The target is an M10 family metallopeptidase C-terminal domain-containing protein from unclassified Acidovorax.

Target sequence: VVNALNVNLTGSADSNLLTGGDGANLLSGQGGNDTLVGGLGKDTLDGGAGSDRFVFSTAPSVGNVDTITDFQSGVDVIALSASVYAGLGAAGDTVGLSANLIYSSVTGVLAYDADGAGVGAAVQIALLGTSTHPATLAADFVLI

Starting binder: SEFPVRVDEDDNTLVVSDPDGLTVEADLNDAANASDPLTVERSDGTTLQITVKRDGPNTFTITIIDLNTGTTRKIEVTLSDDRRRVKVDIEID

A model of the two together, with the target as the first chain:
Amino acid sequence: VVNALNVNLTGSADSNLLTGGDGANLLSGQGGNDTLVGGLGKDTLDGGAGSDRFVFSTAPSVGNVDTITDFQSGVDVIALSASVYAGLGAAGDTVGLSANLIYSSVTGVLAYDADGAGVGAAVQIALLGTSTHPATLAADFVLI
Amino acid sequence: SEFPVRVDEDDNTLVVSDPDGLTVEADLNDAANASDPLTVERSDGTTLQITVKRDGPNTFTITIIDLNTGTTRKIEVTLSDDRRRVKVDIEID
């Protein structure tokens, strides 16, 4: 359908798991240590206070680039499916940026390049921040 | 249980919430007829599946399914033409 009804979901002060649908969703965790799964569609993910986890388990494409509005390096994590994002390591690993996982603090663009230094172009996974972006990223990625 | 329903005139949204701060919002200007399902899992293990359906220009059904028990709550919302009055009917299966 041309436009699924867009629905926003705001969690409670407790730790919540919020899972969006295929439409463009705003998911807000508020307080607590939350897990946000945008799903398909261009979602906006706001972890809120606490140590939050942003899950990406679908193949990256232009149509499903999510925005994480408040990512805080060293506090929050980005969870990436090891089978979908091949070449980053094994499930359970904590990893940082590499030839396959690229970030620009000027634009906030986080991208995945399946062949690293090869001829393939990187595909954007997410946008970190809207007007300001994390200046650096640590080993903020967990493979699942 | 209670799901207060209101219209946020600044954002032109239908807002359904509970006392713990869980909130579901739908854009009243959106022409679409239905949302995809969304889920929330609370820290106590309660898992809810939520869908929003537009039944007419001023009528909505919010369906909340407790996935642990199968209990389904349907919250039927009817808005006046100026969207300042809200009528709510709740059906529990």
């Amino acid at each position: 359908v041309v436009n699924a009804l867009n629905v926003n979901l705001t969690g409670s002060a407790d730790s919540n798991l919020l899972t969006g649908g295929d439409g463009a969703n705003l998911l807000s965790g508020q307080g607590g240590n939350d897990t946000l799964v945008g799903g398909l569609g261009k979602d906006t993910l706001d972890g809120g206070a606490g140590s939050d986890r942003f899950v990406f388990s679908t193949a990256p494409s232009v149509g499903n680039v999510d925005t994480i509005t408040d990512f805080q390096s060293g506090v929050d994590v980005i969870a990436l499916s090891a089978s979908v994002y091949a070449g980053l390591g094994a499930a359970g690993d904590t990893v940082g940026l590499s030839a396959n996982l690229i970030y620009s603090s000027v634009t906030g663009v986080l991208a995945y390049d399946a062949d690293g230094a090869g001829v393939g172009a990187a595909v954007q996974i997410a946008l970190l921040g809207t007007s300001t972006h994390p200046a650096t990223l640590a080993a903020d990625f967990v493979l699942i | 249980s209670e799901f207060p329903v209101r219209v946020d005139e600044d954002d032109n949204t239908l807002v359904v919430s509970d006392p713990d701060g869980l909130t579901v919002e739908a854009d009243l200007n959106d022409a679409a007829n239905a949302s995809d399902p969304l889920t929330v899992e609370r820290s106590d293990g309660t898992t809810l599946q939520i869908t929003v359906k537009r039944d007419g220009p001023n009528t909505f059904t919010i369906t909340i399914i407790d996935l642990n028990t199968g209990t389904t709550r349907k919250i039927e919302v009817t808005l006046s033409d100026d969207r300042r009055r809200v009528k709510v009917d709740i059906e529990i299966d």

All structures and changes in binding below are computed, not measured.

## A34->R and V52->I

Is the binder variant with A34->R and V52->I an improvement on the starting design?

Prediction: No, roughly equal.

Binder position 34 hydrogen-bonds to target L5 through its backbone, which arginine does as readily as alanine. On a neighboring strand, I52 rests against target L5 and V7 just as valine did. Neither change is kept.

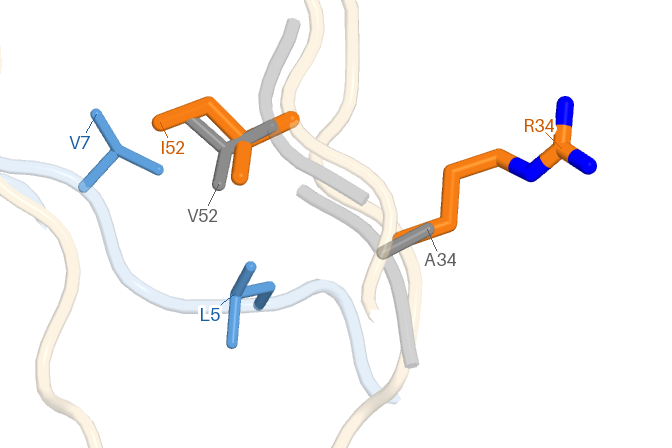
Binder changes V52->I and A34->R with target L5 and V7, showing old side chains in gray, new ones in orange and target residues in blue. In every panel, a dashed line is a polar contact in that particular model; only those that persist from model to model count as bonds in the text.

## R42->K

What does R42->K do for binding?

Prediction: Improvement.

Both positively charged side chains only graze target S15 and N16, so the contacts don't explain the gain. This variant becomes the current lead.

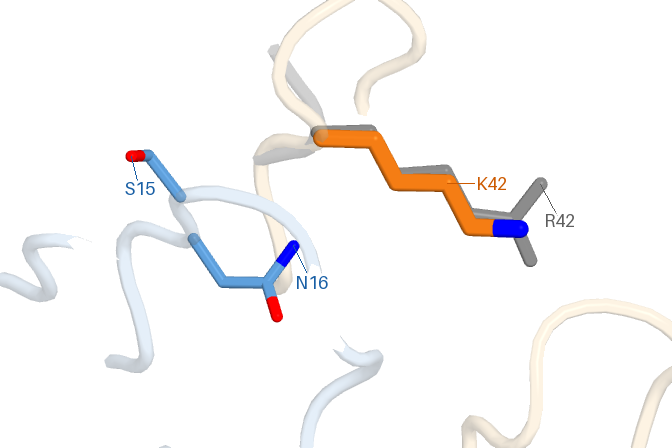
R42->K with target S15 and N16.

## A26->L, D36->Q and K42->Q

Up, down or flat: binding after A26->L, D36->Q and K42->Q?

Prediction: Down.

Glutamine at binder position 36 removes a negative charge near target D22, which sounds helpful, but it also loses aspartate's hydrogen bond to the D22 backbone. That is a plausible cause, though positions 26 and 42, both still marginal to the interface, may contribute.

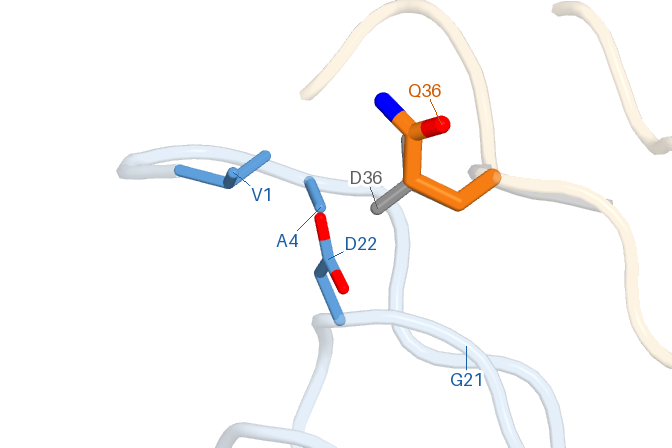
D36->Q with target V1, A4, G21 and D22.

## T23->K, D30->E and R83->K

Does the variant with T23->K, D30->E and R83->K beat the current lead?

Prediction: No, about even.

Binder K23 keeps its backbone pairing with target T10 and adds packing there. In a binder loop, E30 still touches target L5 but drops aspartate's hydrogen bonds to N6. Gain and loss may cancel. Position 83 has no lasting contact either way.

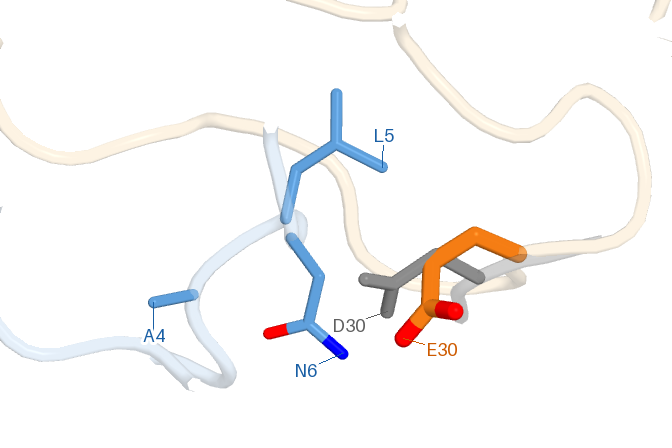
D30->E with target A4, L5 and N6.

## L22->I and E41->Q

What verdict describes the effect of L22->I and E41->Q on binding?

Prediction: Improvement.

Binder L22 only brushed target T10 and G11, whereas isoleucine settles against the G11–S12 loop. Q41 retains glutamate's backbone pairing and packing with target L17 while shedding a charge, which may suit this acidic target. Either change could be responsible, and both join the current lead.

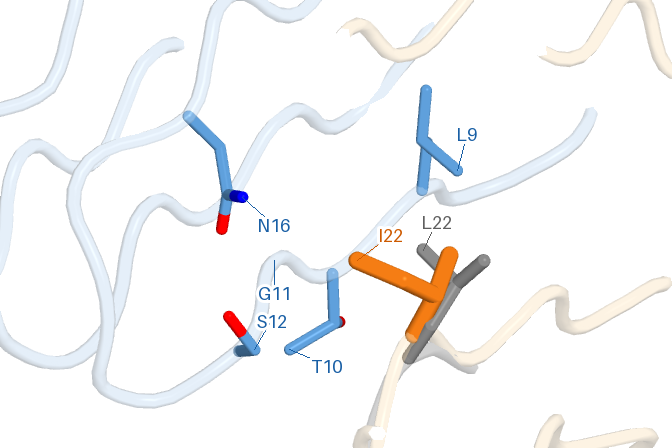
L22->I with target L9, T10, G11, S12 and N16.

## I22->Y

Does I22->Y send binding up, down or nowhere?

Prediction: Down, sharply.

Tyrosine keeps the packing on target G11 and S12, reaches N16, and hydrogen-bonds to S12 and N16. These extra contacts don't explain the drop. Perhaps a bulky, polar ring fits this loop less comfortably than a compact hydrocarbon.

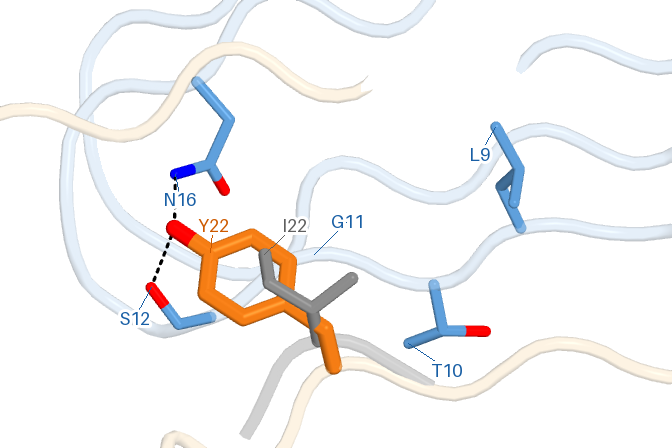
I22->Y with target L9, T10, G11, S12 and N16.

## A34->R

Does A34->R alone improve on the current lead?

Prediction: No, roughly equal.

The backbone hydrogen bond to target L5 persists, and the longer side chain finds no new partner. Alanine stays.

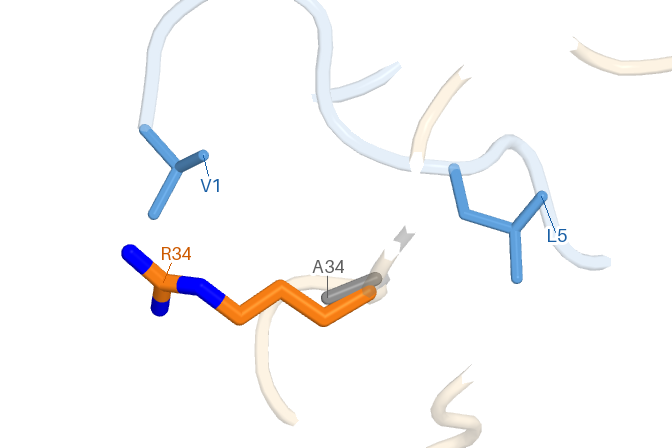
A34->R with target V1 and L5.

## V24->K, A26->V and V52->I

Briefly, how does binding respond to V24->K, A26->V and V52->I?

Prediction: Steep decline.

The variant cannot be placed on the target with confidence, so its contacts are unknown. V52->I was tolerated earlier, and binder A26 only skimmed target L5 and N6. That makes V24->K the likeliest culprit: it puts a charge beside the target's hydrophobic V7 and L9, where burial would be costly.

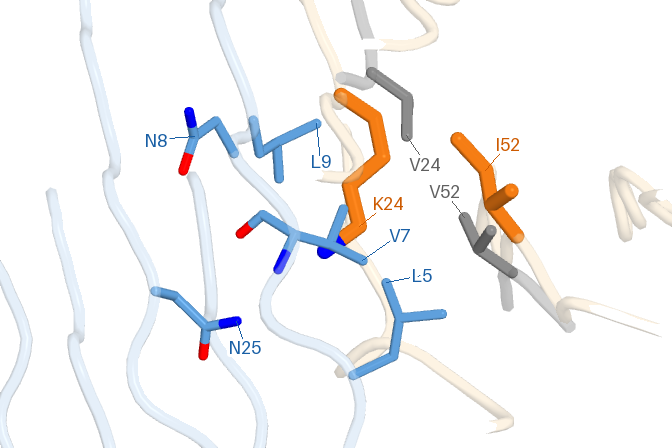
V52->I and V24->K laid onto the earlier design's pose, with target L5, V7, N8, L9 and N25.

## D30->S, A31->S and S43->P

Up, down or flat: binding after D30->S, A31->S and S43->P?

Prediction: Flat.

All three sit in binder loops. The shorter S30 loses a hydrogen bond to the target's N6 backbone and most of its contact with L5. P43 may compensate by pressing against target D14 and S15, which serine only grazed. Position 31 has no steady contact. None is kept.

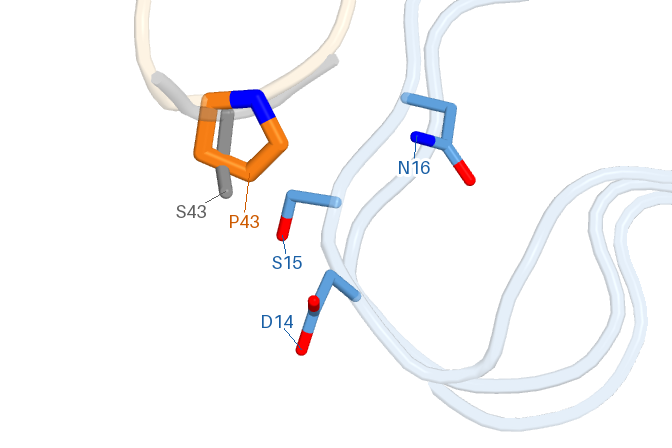
S43->P with target D14, S15 and N16.

## D20->S

Is the D20->S variant better than the current lead?

Prediction: No, much the same.

This binder loop position makes only glancing contact with target S12, with or without its charge, so there seems little at stake.

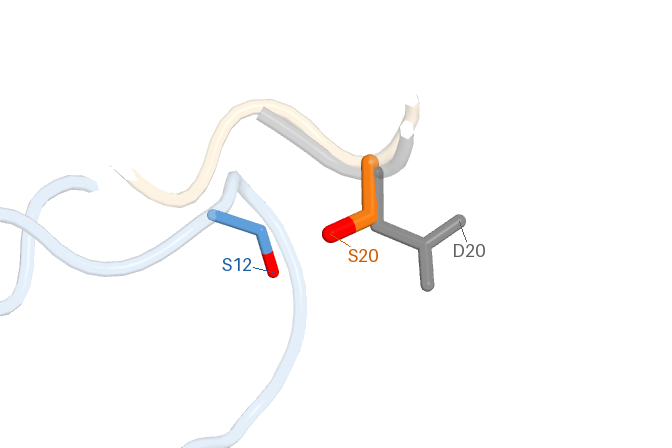
D20->S with target S12.

## P37->T

What does P37->T mean for binding?

Prediction: Improvement.

Threonine, like proline, hardly meets target G20 and G21, but its neighbors shift. The backbone bond to target L5 passes from binder A34 to S35, A34 and D36 now pack against L5, and A32 lets go of target A4 and L5. Proline lacks a backbone NH and suits strands poorly, so threonine may let this strand settle better. T37 enters the current lead.

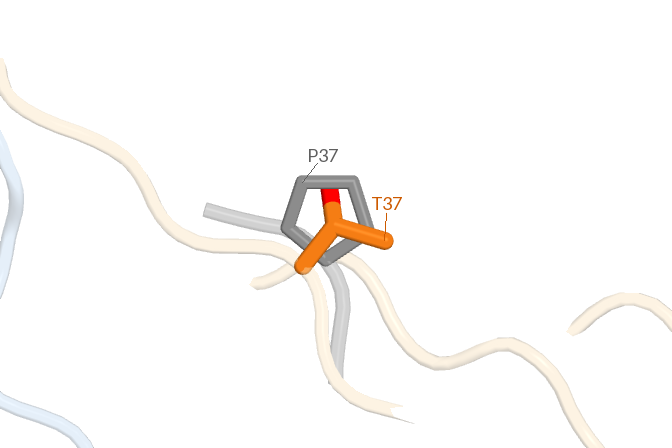
P37->T, with no target residue close enough to draw.

## I22->L, E25->R and R54->P

Up, down or flat: binding after I22->L, E25->R and R54->P?

Prediction: Down.

Leucine loosens the grip on target G11 and S12, while R25 preserves the backbone pairing with target N8. Proline, placed in a binder strand, loses R54's packing on target L5. Binder residues 34 to 36 also give up their L5 contacts, although A32 regains one and N33 bonds to target V1 and N3. Positions 22 and 54 are both plausible causes.

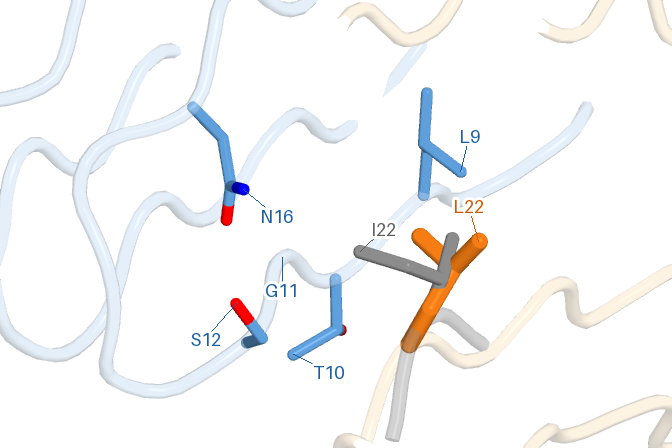
I22->L with target L9, T10, G11, S12 and N16.

## T23->K, D30->E and A34->R

Do T23->K, D30->E and A34->R together improve on the current lead?

Prediction: Yes, an improvement.

Binder K23 adds packing on target T10. E30 hydrogen-bonds to target N6, including its backbone, where aspartate by now only packed. R34 extends alanine's contact with target N3 and L5 to A4.

Each change appeared earlier in a variant that gained nothing. The shift that followed P37->T may have brought new partners within reach of the longer side chains, but no single change can claim the credit. All three are kept.

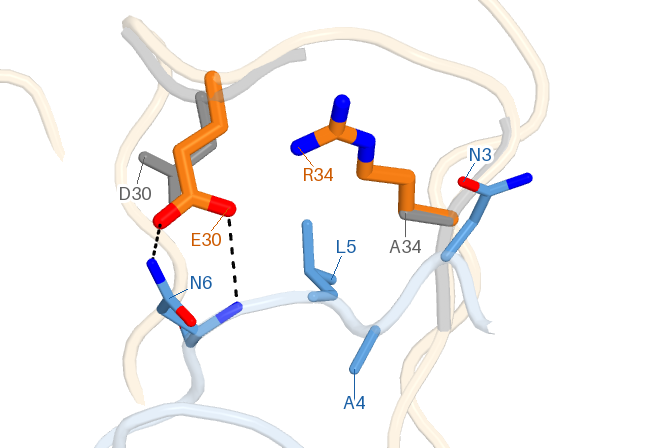
A34->R and D30->E with target N3, A4, L5 and N6.

## D36->Y

In short, what does D36->Y do to binding?

Prediction: Large decline.

Binder D36 packs against target L5, V7, G21 and D22, and hydrogen-bonds to N25 and the backbone of D22 and G23. Tyrosine keeps only the V7 contact, and binder E30 loses its L5 packing and N6 bonds too. As with glutamine, those lost backbone bonds seem to outweigh any relief from repulsion with target D22.

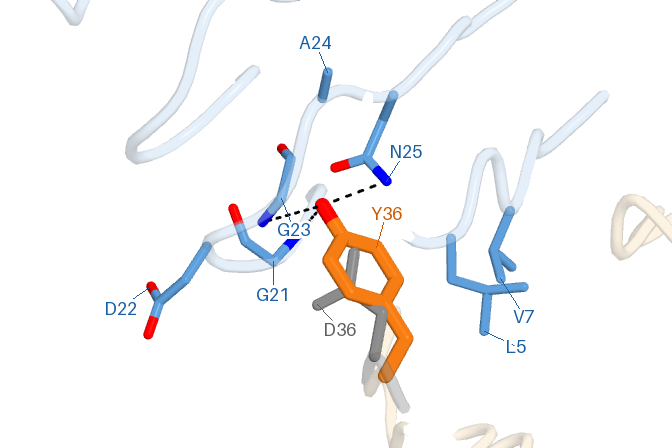
D36->Y with target L5, V7, G21, D22, G23, A24 and N25.

## I22->H, E30->S and S35->I

Which way does binding go after I22->H, E30->S and S35->I?

Prediction: Down.

Histidine retains the packing on target G11 and S12 and bonds to N16, echoing tyrosine. S30 gives up glutamate's bonds to target N6, although binder D27 gains a backbone bond there. I35 keeps the backbone pairing with target N3 and L5. The ring at 22, the shorter side chain at 30, or both may be responsible.

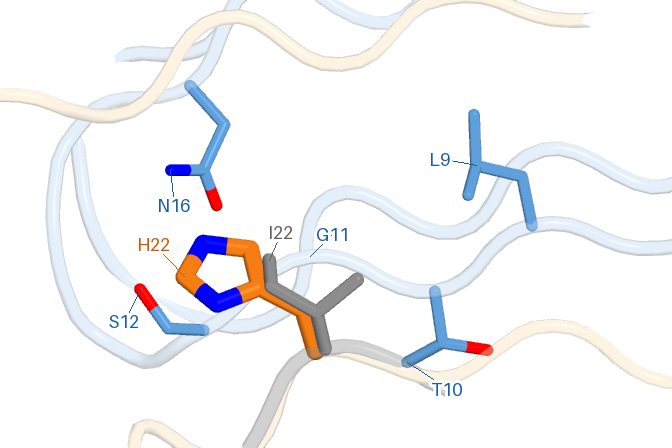
I22->H with target L9, T10, G11, S12 and N16.

## K53->I

Does the K53->I variant outdo the current lead?

Prediction: No, roughly equal.

Neither side chain at this binder strand position makes steady contact with the target. Binder E30 and D36 lose packing on target L5 and V7 respectively, at no evident cost. Lysine stays.

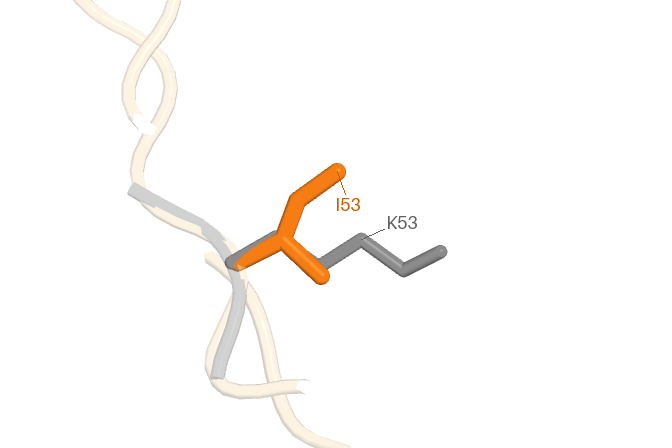
K53->I, with no target residue close enough to draw.

## What the predictions favor

The best design carries L22->I, T23->K, D30->E, A34->R, P37->T, E41->Q and R42->K. It is predicted to bind far better than the start, with a confidently modelled interface.

Final binder: SEFPVRVDEDDNTLVVSDPDGIKVEADLNEAANRSDTLTVQKSDGTTLQITVKRDGPNTFTITIIDLNTGTTRKIEVTLSDDRRRVKVDIEID

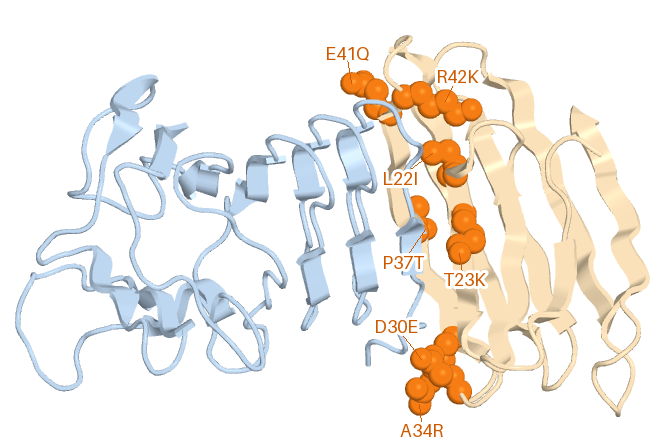
The final complex, with the target pale blue, the binder pale orange and side chains that differ from the start as orange spheres.

The predictions favor two binder strands pairing with the target's backbone. Binder positions 23 and 25 meet target T10 and N8, while 35, 39, 41 and the adjoining loop residue 43 meet N3 and L5, T19, L17 and S15. Such bonds can survive side-chain swaps, as they did at 23, 25, 35 and 41. Hydrophobic binder residues L38, V40 and V52 cover target L5, V7, L9 and L18, with R54 also leaning on L5.

The clearest modelled preferences are for compact, branched isoleucine at binder position 22, aspartate at 36 to bond with the target's D22–G23 backbone, threonine over proline at 37, and lysine over arginine at 42. With T37 in place, the longer K23, E30 and R34 are favored as a group.

The predictions argue against rings at 22 and against replacing D36 merely because a like charge lies nearby. More tentatively, they disfavor a charge at 24 and proline at 54.